Binder variants against a bacterial branched-chain amino acid aminotransferase

The target is a branched-chain amino acid aminotransferase from bacteria.

Target sequence: MAKSTADFIWFNGEMVPWAEANVHVLTHAMHYGTSVFEGVRCYNTPKGPVVFRHPEHAKRLKDSAKIYRFPIPFTEEEIMEATRETLRQNKLESAYIRPLGFVGNVGLGVCPPEGTVMDLIIAAFPWVHT

Starting binder sequence, the first reference: QEEYGYFKSDAEAIALFREYIEDNASPGSEQGISLVEAILEDFREDGIDASPLLEPMAAALAKKYNISLEEGRRIVDALQ

Every structure and every outcome below is computed: the changes in binding are predictions, and none has been measured.

1. Q: In the binder's N-terminal loop, Tyr6 packs against the target's His54, Pro55 and Met80. On helix 2, Gln31 only grazes the target's Ser94 and Trp127. Does Tyr6Arg + Gln31Phe disrupt the binder's association with the target?
A: Yes, association is predicted to be disrupted, by a clear margin, and the reference stays as it is. Arg6 keeps only Pro55 and lies near the target's Arg84, while Phe31 finds no lasting contact. Binder Tyr4 gains hydrogen bonds to the backbone of the target's Leu87 and Arg88, but these don't rescue the variant. A likely reason is that position 6 trades an aromatic ring for a positive charge close to another positive charge, though the pair was tested together.

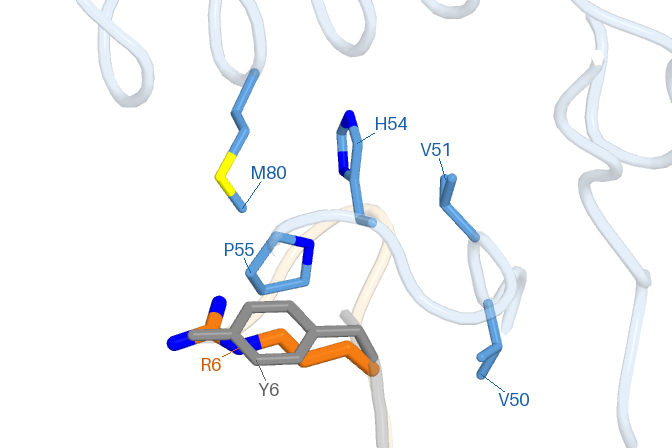
Close-up of Tyr6Arg, with the old side chain in gray, the new one in orange and the target's Val50, Val51, His54, Pro55 and Met80 in blue. Throughout, dashed lines are the polar contacts of just the one model drawn; the discussion ignores those that don't recur across predictions.

2. Q: Two helix 2 residues change next. Phe43 packs on the target's Phe52; Asp46 packs on the target's Phe52 and Arg53 and forms a salt bridge with Arg53. Is there any binding benefit from Phe43Tyr + Asp46Glu?
A: Yes, a predicted benefit, and both mutations carry forward into the reference. Tyr43 still packs on the target's Phe52. Glu46 still packs on Arg53, but its salt bridge now goes to the target's Arg60. Perhaps the longer acidic side chain suits this positively charged patch, while tyrosine preserves the aromatic contact. The two mutations arrive together, so neither can claim the gain.

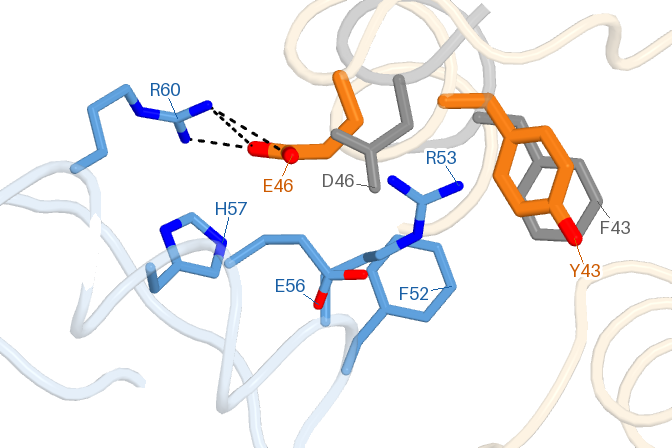
Close-up of Asp46Glu and Phe43Tyr with the target's Phe52, Arg53, Glu56, His57 and Arg60.

3. Q: Two nonpolar loop residues are enlarged. Phe7, near the N-terminus, packs on the target's Val50 and Phe52; Ile48, after helix 2, packs on the target's Phe52 and Arg53. Does Phe7Trp + Ile48Trp impair binding of this binder to the target?
A: Yes, binding is predicted to be impaired, and heavily; the reference is unchanged. The model does not settle on a reliable placement for the variant, so no new contacts can be read from it. Tryptophan is nonpolar enough for such a surface but much larger than isoleucine and bulkier than phenylalanine, so crowding is a reasonable guess. Which of the two does more damage is unknown.

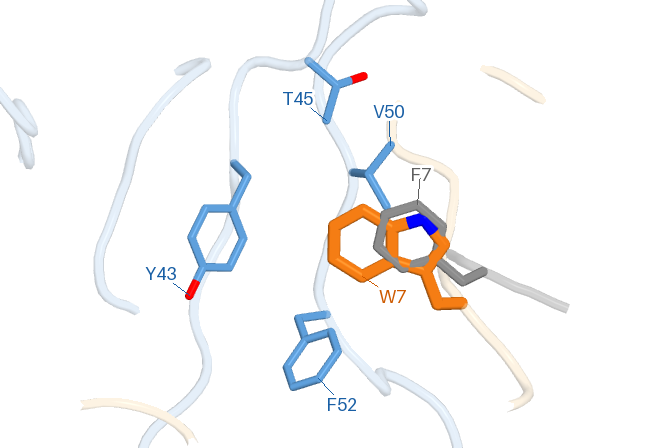
Close-up of Phe7Trp with the target's Tyr43, Thr45, Val50 and Phe52.

4. Q: Two tyrosines are replaced. Tyr6, in the N-terminal loop, touches the target's His54, Pro55 and Met80. Tyr20, on helix 1, packs on the target's Tyr43, Asn44, Thr45 and Pro46, and its side chain hydrogen-bonds to the backbone of Asn44. Does Tyr6Met + Tyr20Leu hurt the binder's binding?
A: No, it is predicted to help, and both mutations join the reference. This happens although contacts are lost: Met6 keeps only the target's Pro55, and Leu20 only its Tyr43. Elsewhere, binder Phe7 gains the target's Thr45 and Leu35 gains its Trp127. Smaller, flexible nonpolar side chains may let neighboring residues settle better, but that is an inference, and the credit is shared. A longer contact list does not guarantee a better prediction.

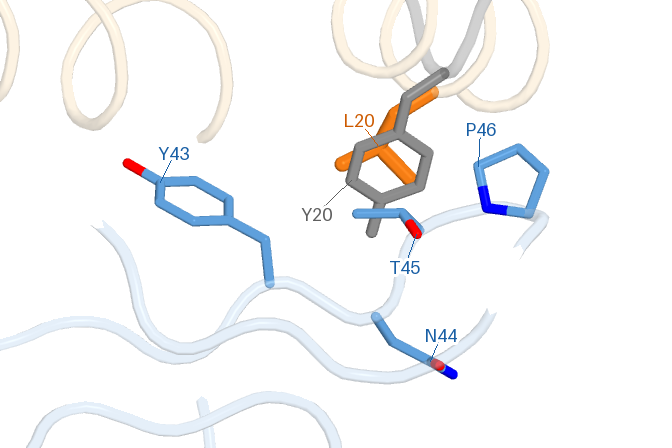
Close-up of Tyr20Leu with the target's Tyr43, Asn44, Thr45 and Pro46.

5. Q: On helix 2, Asp42 makes a salt bridge with the target's Arg41, hydrogen-bonds to its Tyr43, and packs on Tyr43 and Phe52. Nearby Glu45 has no lasting contact with the target. Does Asp42Glu + Glu45Asp compromise recognition of the target?
A: Yes, recognition is predicted to be badly compromised, and the reference stands. Glu42 retains the hydrogen bond to the target's Tyr43 and packs on Arg41, Tyr43 and Phe52, but the salt bridge with Arg41 is gone. Binder Ala38 also loses its backbone hydrogen bond to the target's Tyr43. Both mutations keep the negative charge, so the length of the side chain probably matters here. Residue 45 is silent before and after, which points toward position 42 without proving it.

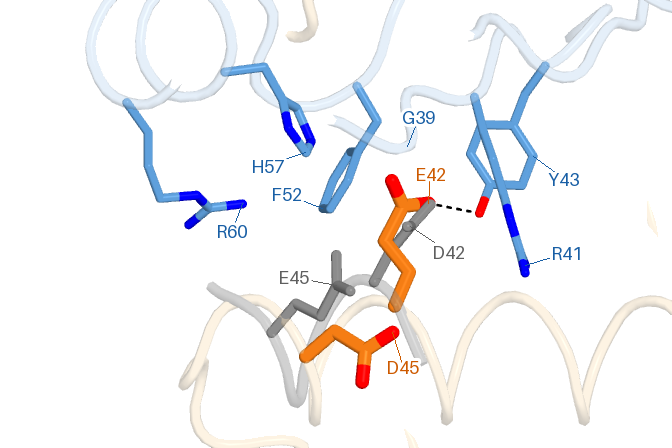
Close-up of Asp42Glu and Glu45Asp with the target's Gly39, Arg41, Tyr43, Phe52, His57 and Arg60.

6. Q: Leu35 and Ile39 sit on helix 2. Leu35 packs on the target's Tyr43 and Trp127; Ile39 packs on Tyr43, and its backbone hydrogen-bonds there too. Would the Leu35Asp + Ile39Phe variant outcompete the reference for the target?
A: No, plausibly it would lose, and by a wide predicted margin. The reference is kept. Asp35 only brushes the target's Trp127. Phe39 still packs on the target's Tyr43, but the backbone hydrogen bond disappears, and binder Ile48 loses its contact with Phe52. Phenylalanine may simply be too bulky at position 39; the pair does not show how much Asp35 adds to the loss.

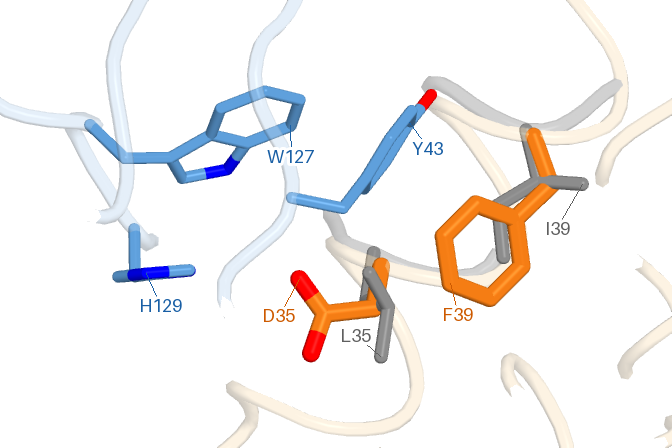
Close-up of Ile39Phe and Leu35Asp with the target's Tyr43, Trp127 and His129.

7. Q: Phe7, in the N-terminal loop, packs on the target's Thr45, Val50 and Phe52. Leu20, on helix 1, packs on its Tyr43. Does Phe7Tyr + Leu20Phe disrupt the binder's association with the target?
A: Yes, association is predicted to be strongly disrupted, so the reference does not change. Yet the new residues look busy: Tyr7 packs on the target's Val50 and Phe52 and hydrogen-bonds to the backbone of Arg53, while Phe20 reaches Tyr43, Asn44, Thr45 and Pro46. Binder Gly5 loses its backbone pairing with the target's Val51, and Leu35 loses Trp127. The contacts alone do not account for so large a drop. One possibility is that tyrosine's added polar group sits poorly in a largely nonpolar spot.

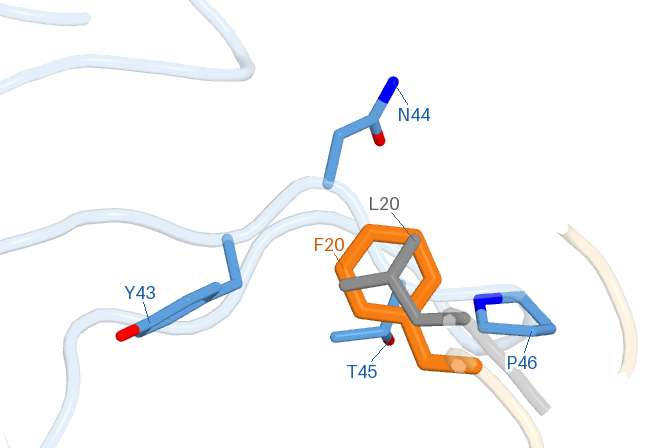
Close-up of Leu20Phe with the target's Tyr43, Asn44, Thr45 and Pro46.

8. Q: Met6, in the N-terminal loop, packs on the target's Pro55. Glu30, in the loop before helix 2, makes only fleeting contact with the target's Val128 and His129. Is there any binding benefit from Met6Leu + Glu30Ile?
A: No benefit, no harm, according to the prediction; the reference keeps Met6 and Glu30. Leu6 packs on the same proline, and Ile30 still makes only a faint contact, now with His129 alone. Methionine and leucine are both nonpolar and similar in size, which probably explains why the exchange at position 6 goes unnoticed.

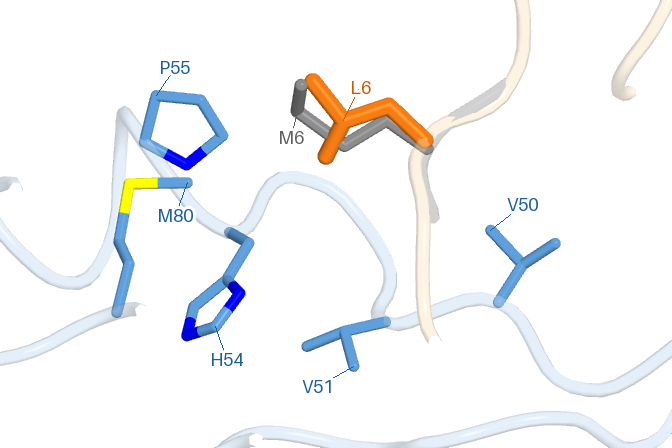
Close-up of Met6Leu with the target's Val50, Val51, His54, Pro55 and Met80.

9. Q: Phe17, on helix 1, packs on the target's Tyr43 and Phe52. Ile39, on helix 2, packs on Tyr43 and hydrogen-bonds to it through its backbone. Does Phe17Trp + Ile39Tyr impair binding of this binder to the target?
A: Yes, binding is predicted to be severely impaired, and the reference remains. Trp17 loses its hold on the target altogether. Tyr39 still packs on the target's Tyr43, but without the backbone hydrogen bond. Both new side chains are larger than the old ones, so a poor fit is the likely cause, with the blame undivided.

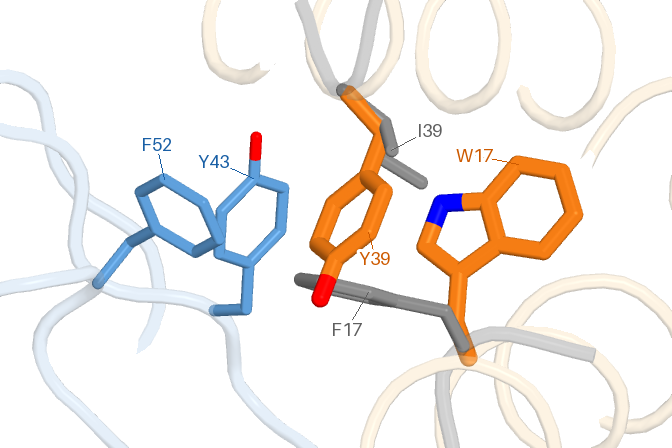
Close-up of Phe17Trp and Ile39Tyr with the target's Tyr43 and Phe52.

10. Q: The same two helix 2 positions as in variant 6 now receive different residues. Leu35 packs on the target's Tyr43 and Trp127, and Ile39 packs on Tyr43 with a backbone hydrogen bond. Does Leu35Glu + Ile39Val hurt the binder's binding?
A: No, predicted binding is essentially unchanged, and the reference is retained. Glu35 barely meets the target's Trp127. Val39 keeps packing on Tyr43 but, like Phe39 and Tyr39, loses the backbone hydrogen bond. That loss therefore cannot by itself explain the earlier failures. Valine is compact and nonpolar like isoleucine, which may be why it is tolerated where larger rings were not.

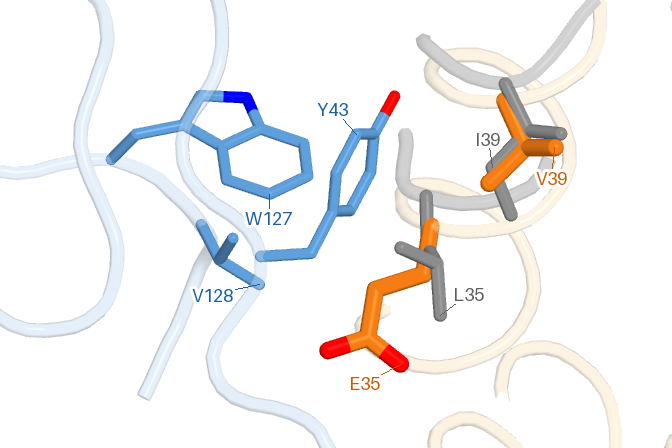
Close-up of Leu35Glu and Ile39Val with the target's Tyr43, Trp127 and Val128.

11. Q: On helix 2, Ile39 packs on the target's Tyr43 and hydrogen-bonds to it through its backbone, while Glu41 forms a salt bridge with the target's Arg41. Does Ile39Gln + Glu41Ile compromise recognition of the target?
A: Yes, recognition is predicted to be greatly compromised; the reference is untouched. Gln39 keeps both the packing and the backbone hydrogen bond. Ile41 packs on the target's Arg41 but cannot pair with its charge, and binder Ala38 loses its contacts with that arginine. New polar contacts elsewhere, from Gln31 to the target's Ser94 and from Glu46 to its Arg53, do not compensate. The lost charge pairing is a plausible cause, although polar Gln39 may contribute.

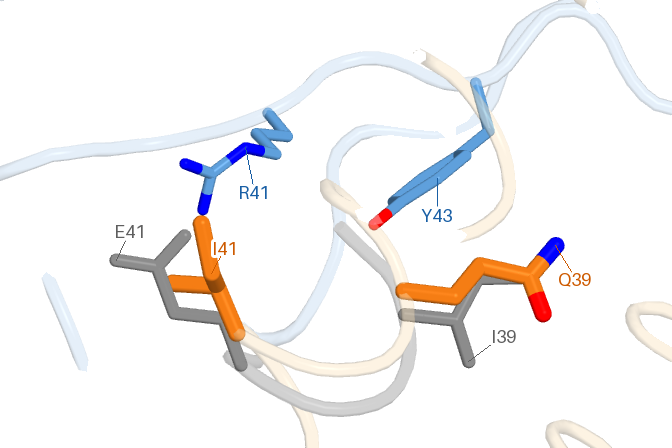
Close-up of Ile39Gln and Glu41Ile with the target's Arg41 and Tyr43.

12. Q: Asp23, on helix 1, just touches the target's Pro46. Glu41, on helix 2, holds the target's Arg41 in a salt bridge. Would the Asp23Asn + Glu41Gln variant outcompete the reference for the target?
A: Plausibly not; the two look evenly matched in the predictions, and the reference carries on. Asn23 touches Pro46 as lightly as before. Gln41 has no charge, but it hydrogen-bonds to the target's Arg41. A polar partner for that arginine may be enough at position 41, even without a full salt bridge.

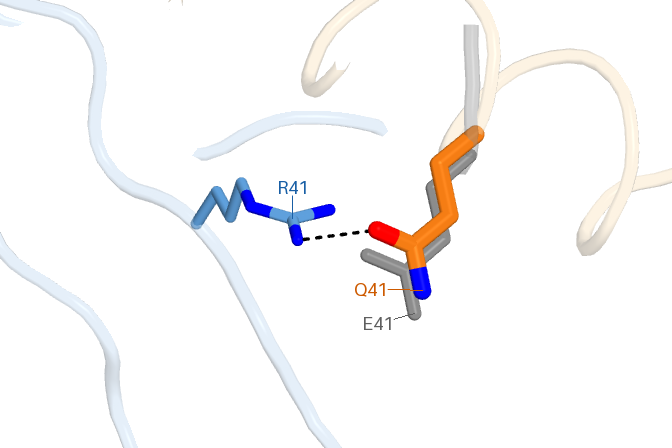
Close-up of Glu41Gln with the target's Arg41.

13. Q: Tyr4, in the N-terminal loop, packs on the target's Cys42, Pro49, Arg84, Leu87 and Arg88, and its side chain hydrogen-bonds to the backbone of Leu92. Asp42, on helix 2, pairs with the target's Arg41 and also contacts Tyr43 and Phe52. Does Tyr4Ser + Asp42Gly disrupt the binder's association with the target?
A: Yes, association is predicted to be profoundly disrupted, and the reference holds. The modelled complex has no dependable arrangement, so the new contacts are unknown. Serine is far smaller than tyrosine and glycine has no side chain, so much of the former contact surface and a negative charge are removed at once. The shares of the two mutations cannot be separated.

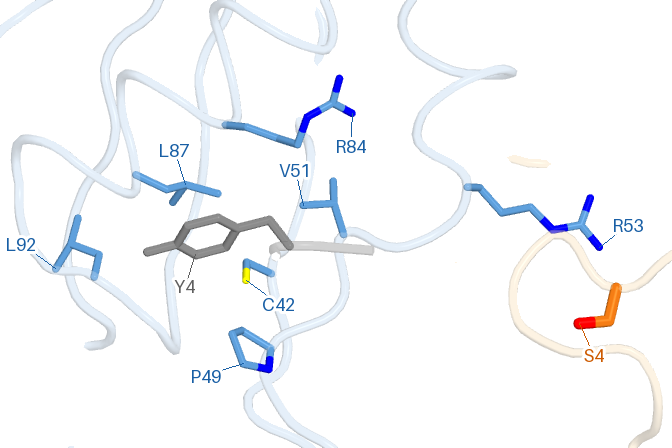
Close-up of Tyr4Ser, laid onto the earlier design's pose, with the target's Cys42, Pro49, Val51, Arg53, Arg84, Leu87 and Leu92.

14. Q: On helix 2, Leu35 packs on the target's Tyr43 and Trp127. Asp42 forms a salt bridge with Arg41, hydrogen-bonds to Tyr43, and packs on Tyr43 and Phe52. Is there any binding benefit from Leu35Tyr + Asp42Glu?
A: None. It's a predicted liability, and a large one, so the reference is kept. Tyr35 packs on the target's Trp127 and Val128 but leaves Tyr43. Glu42 again keeps its hydrogen bond to Tyr43 while losing the salt bridge with Arg41, as in variant 5. Binder Asp10 also loses its salt bridge with the target's Arg53. The repeat strengthens the suspicion that glutamate is the wrong length at position 42, though Tyr35 could share the blame.

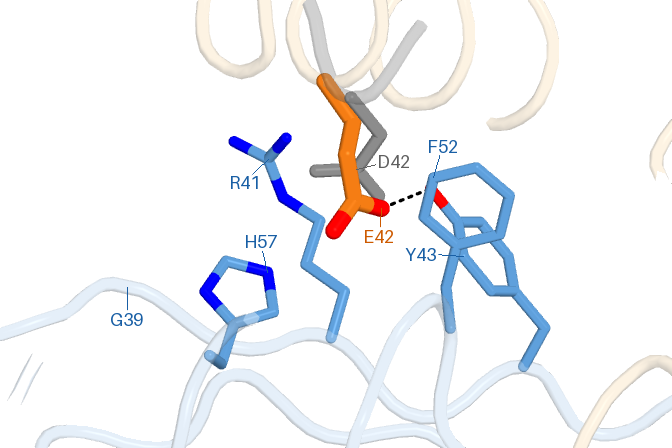
Close-up of Asp42Glu with the target's Gly39, Arg41, Tyr43, Phe52 and His57.

15. Q: Ser34, on helix 2, packs on the target's His129. Ala38, one turn along, packs on Arg41 and Trp127, and its backbone hydrogen-bonds to Arg41 and Tyr43. Does Ser34Asn + Ala38Lys impair binding of this binder to the target?
A: Yes, binding is predicted to be impaired, plainly though not drastically, and the reference stays. Asn34 exchanges its packing on His129 for a hydrogen bond to the backbone of the target's Val128. Lys38 keeps all of Ala38's listed contacts, so these do not explain the decline. Placing a positive charge beside the target's Arg41 is a possible reason.

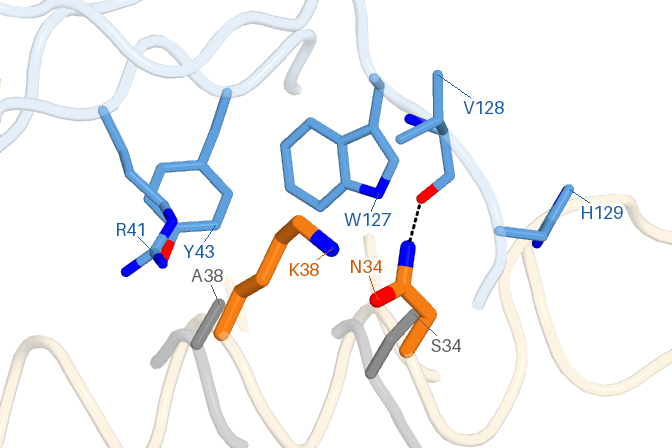
Close-up of Ala38Lys and Ser34Asn with the target's Arg41, Tyr43, Trp127, Val128 and His129.

16. Q: Glu3, in the N-terminal loop, forms a salt bridge with the target's Arg88. Glu46, on helix 2, packs on Arg53 and forms a salt bridge with Arg60. Does Glu3Lys + Glu46Asp hurt the binder's binding?
A: No, binding is predicted to be essentially unchanged, and the reference keeps both glutamates. Lys3 turns to the target's Glu93 and packs on Pro49. Asp46 pairs with both Arg53 and Arg60 and hydrogen-bonds to His57. Binder Glu2 gains a salt bridge with Arg84, while Asp10 loses the one with Arg53. One set of charge pairings seems to replace another, with little net effect.

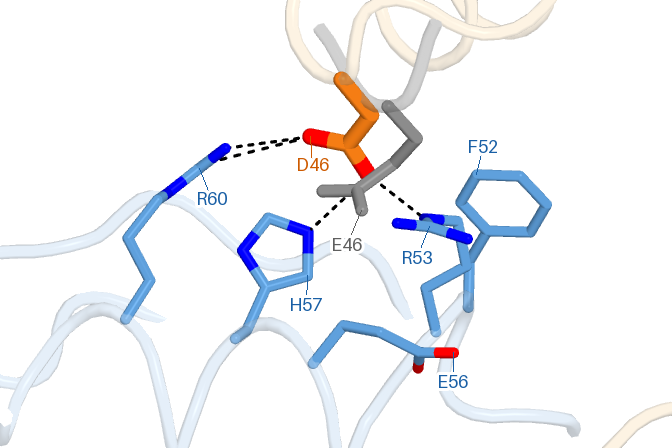
Close-up of Glu46Asp with the target's Phe52, Arg53, Glu56, His57 and Arg60.

17. Q: Gly5, in the N-terminal loop, pairs backbone to backbone with the target's Val51. Glu45, on helix 2, has no lasting contact. Does Gly5Met + Glu45Leu compromise recognition of the target?
A: Yes, recognition is predicted to be compromised, by a clear but not extreme amount, and the reference is unchanged. The contacts suggest the opposite: Met5 packs on the target's Lys47, Gly48 and Val50 and pairs through its backbone with both Pro49 and Val51. Leu45 still touches nothing for long. The contacts do not explain the loss; perhaps a side chain is unwelcome where glycine had none.

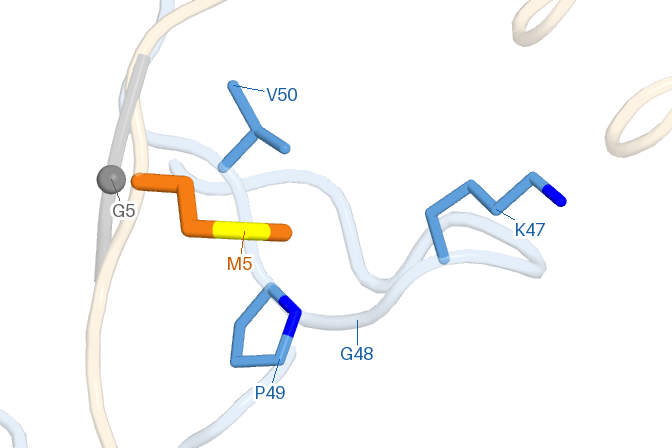
Close-up of Gly5Met with the target's Lys47, Gly48, Pro49 and Val50.

18. Q: Glu30, in the loop before helix 2, lightly touches the target's Val128 and His129. Asp42, on helix 2, has its salt bridge with Arg41, its hydrogen bond to Tyr43, and its packing on Tyr43 and Phe52. Would the Glu30Ser + Asp42Trp variant outcompete the reference for the target?
A: No, plausibly it would lose, and the predicted gap is large. The reference is retained. The model offers no trustworthy placement, so the new contacts cannot be described. Tryptophan is much larger than aspartate and has no negative charge to offer the target's Arg41, a likely problem at this position.

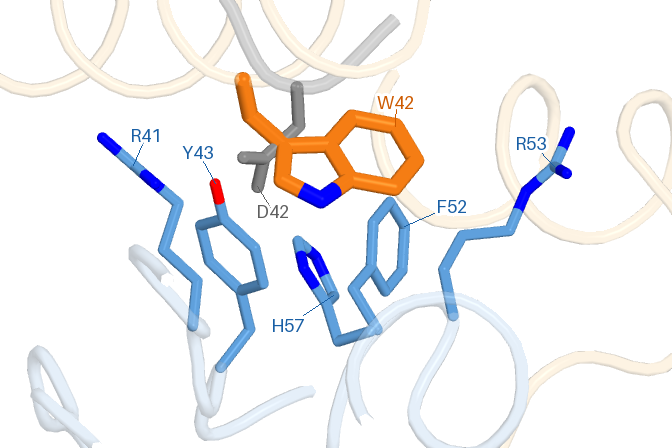
Close-up of Asp42Trp with the target's Arg41, Tyr43, Phe52, Arg53 and His57.

The best design overall is the variant from paragraph 4. It differs from the starting binder by Tyr6Met + Tyr20Leu + Phe43Tyr + Asp46Glu and is predicted to bind better than that start.

Final binder sequence: QEEYGMFKSDAEAIALFRELIEDNASPGSEQGISLVEAILEDYREEGIDASPLLEPMAAALAKKYNISLEEGRRIVDALQ

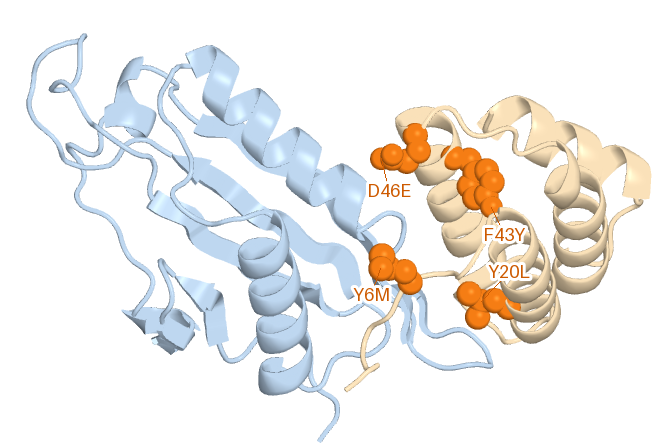
The whole final complex, with the target in pale blue, the binder in pale orange and the side chains that differ from the start as orange spheres.

What does this target want from a binder? The predictions favor a short acidic side chain at position 42, facing the target's Arg41 and Tyr43. Glutamate, glycine and tryptophan there all appear in variants that fall far behind, though always with a second mutation. Position 41 also faces Arg41 and seems to need a polar partner: glutamate or glutamine serves, while isoleucine appears only in a losing pair.

Around the target's Tyr43, Val50 and Phe52, the predictions favor nonpolar side chains of the right size. Keep phenylalanine at 7 and 17, and a compact branched residue, isoleucine or valine, at 39. Larger aromatics at these positions, and tyrosine at 7, occur only in losing pairs. Methionine or leucine suits position 6 by the target's Pro55, and leucine at 20 belongs to the best design. Position 35 is less clear: leucine is kept, and glutamate is tolerated beside Val39.

Tyr4 covers a broad patch and is best kept, as are Gly5 and Ala38, where added side chains accompany losses. Near the target's Arg53 and Arg60, an acidic residue at 46 is favored, and aspartate or glutamate may do. Avoid extra bulk in tight nonpolar spots, positive charge near the target's arginines, and the assumption that more contacts mean better binding.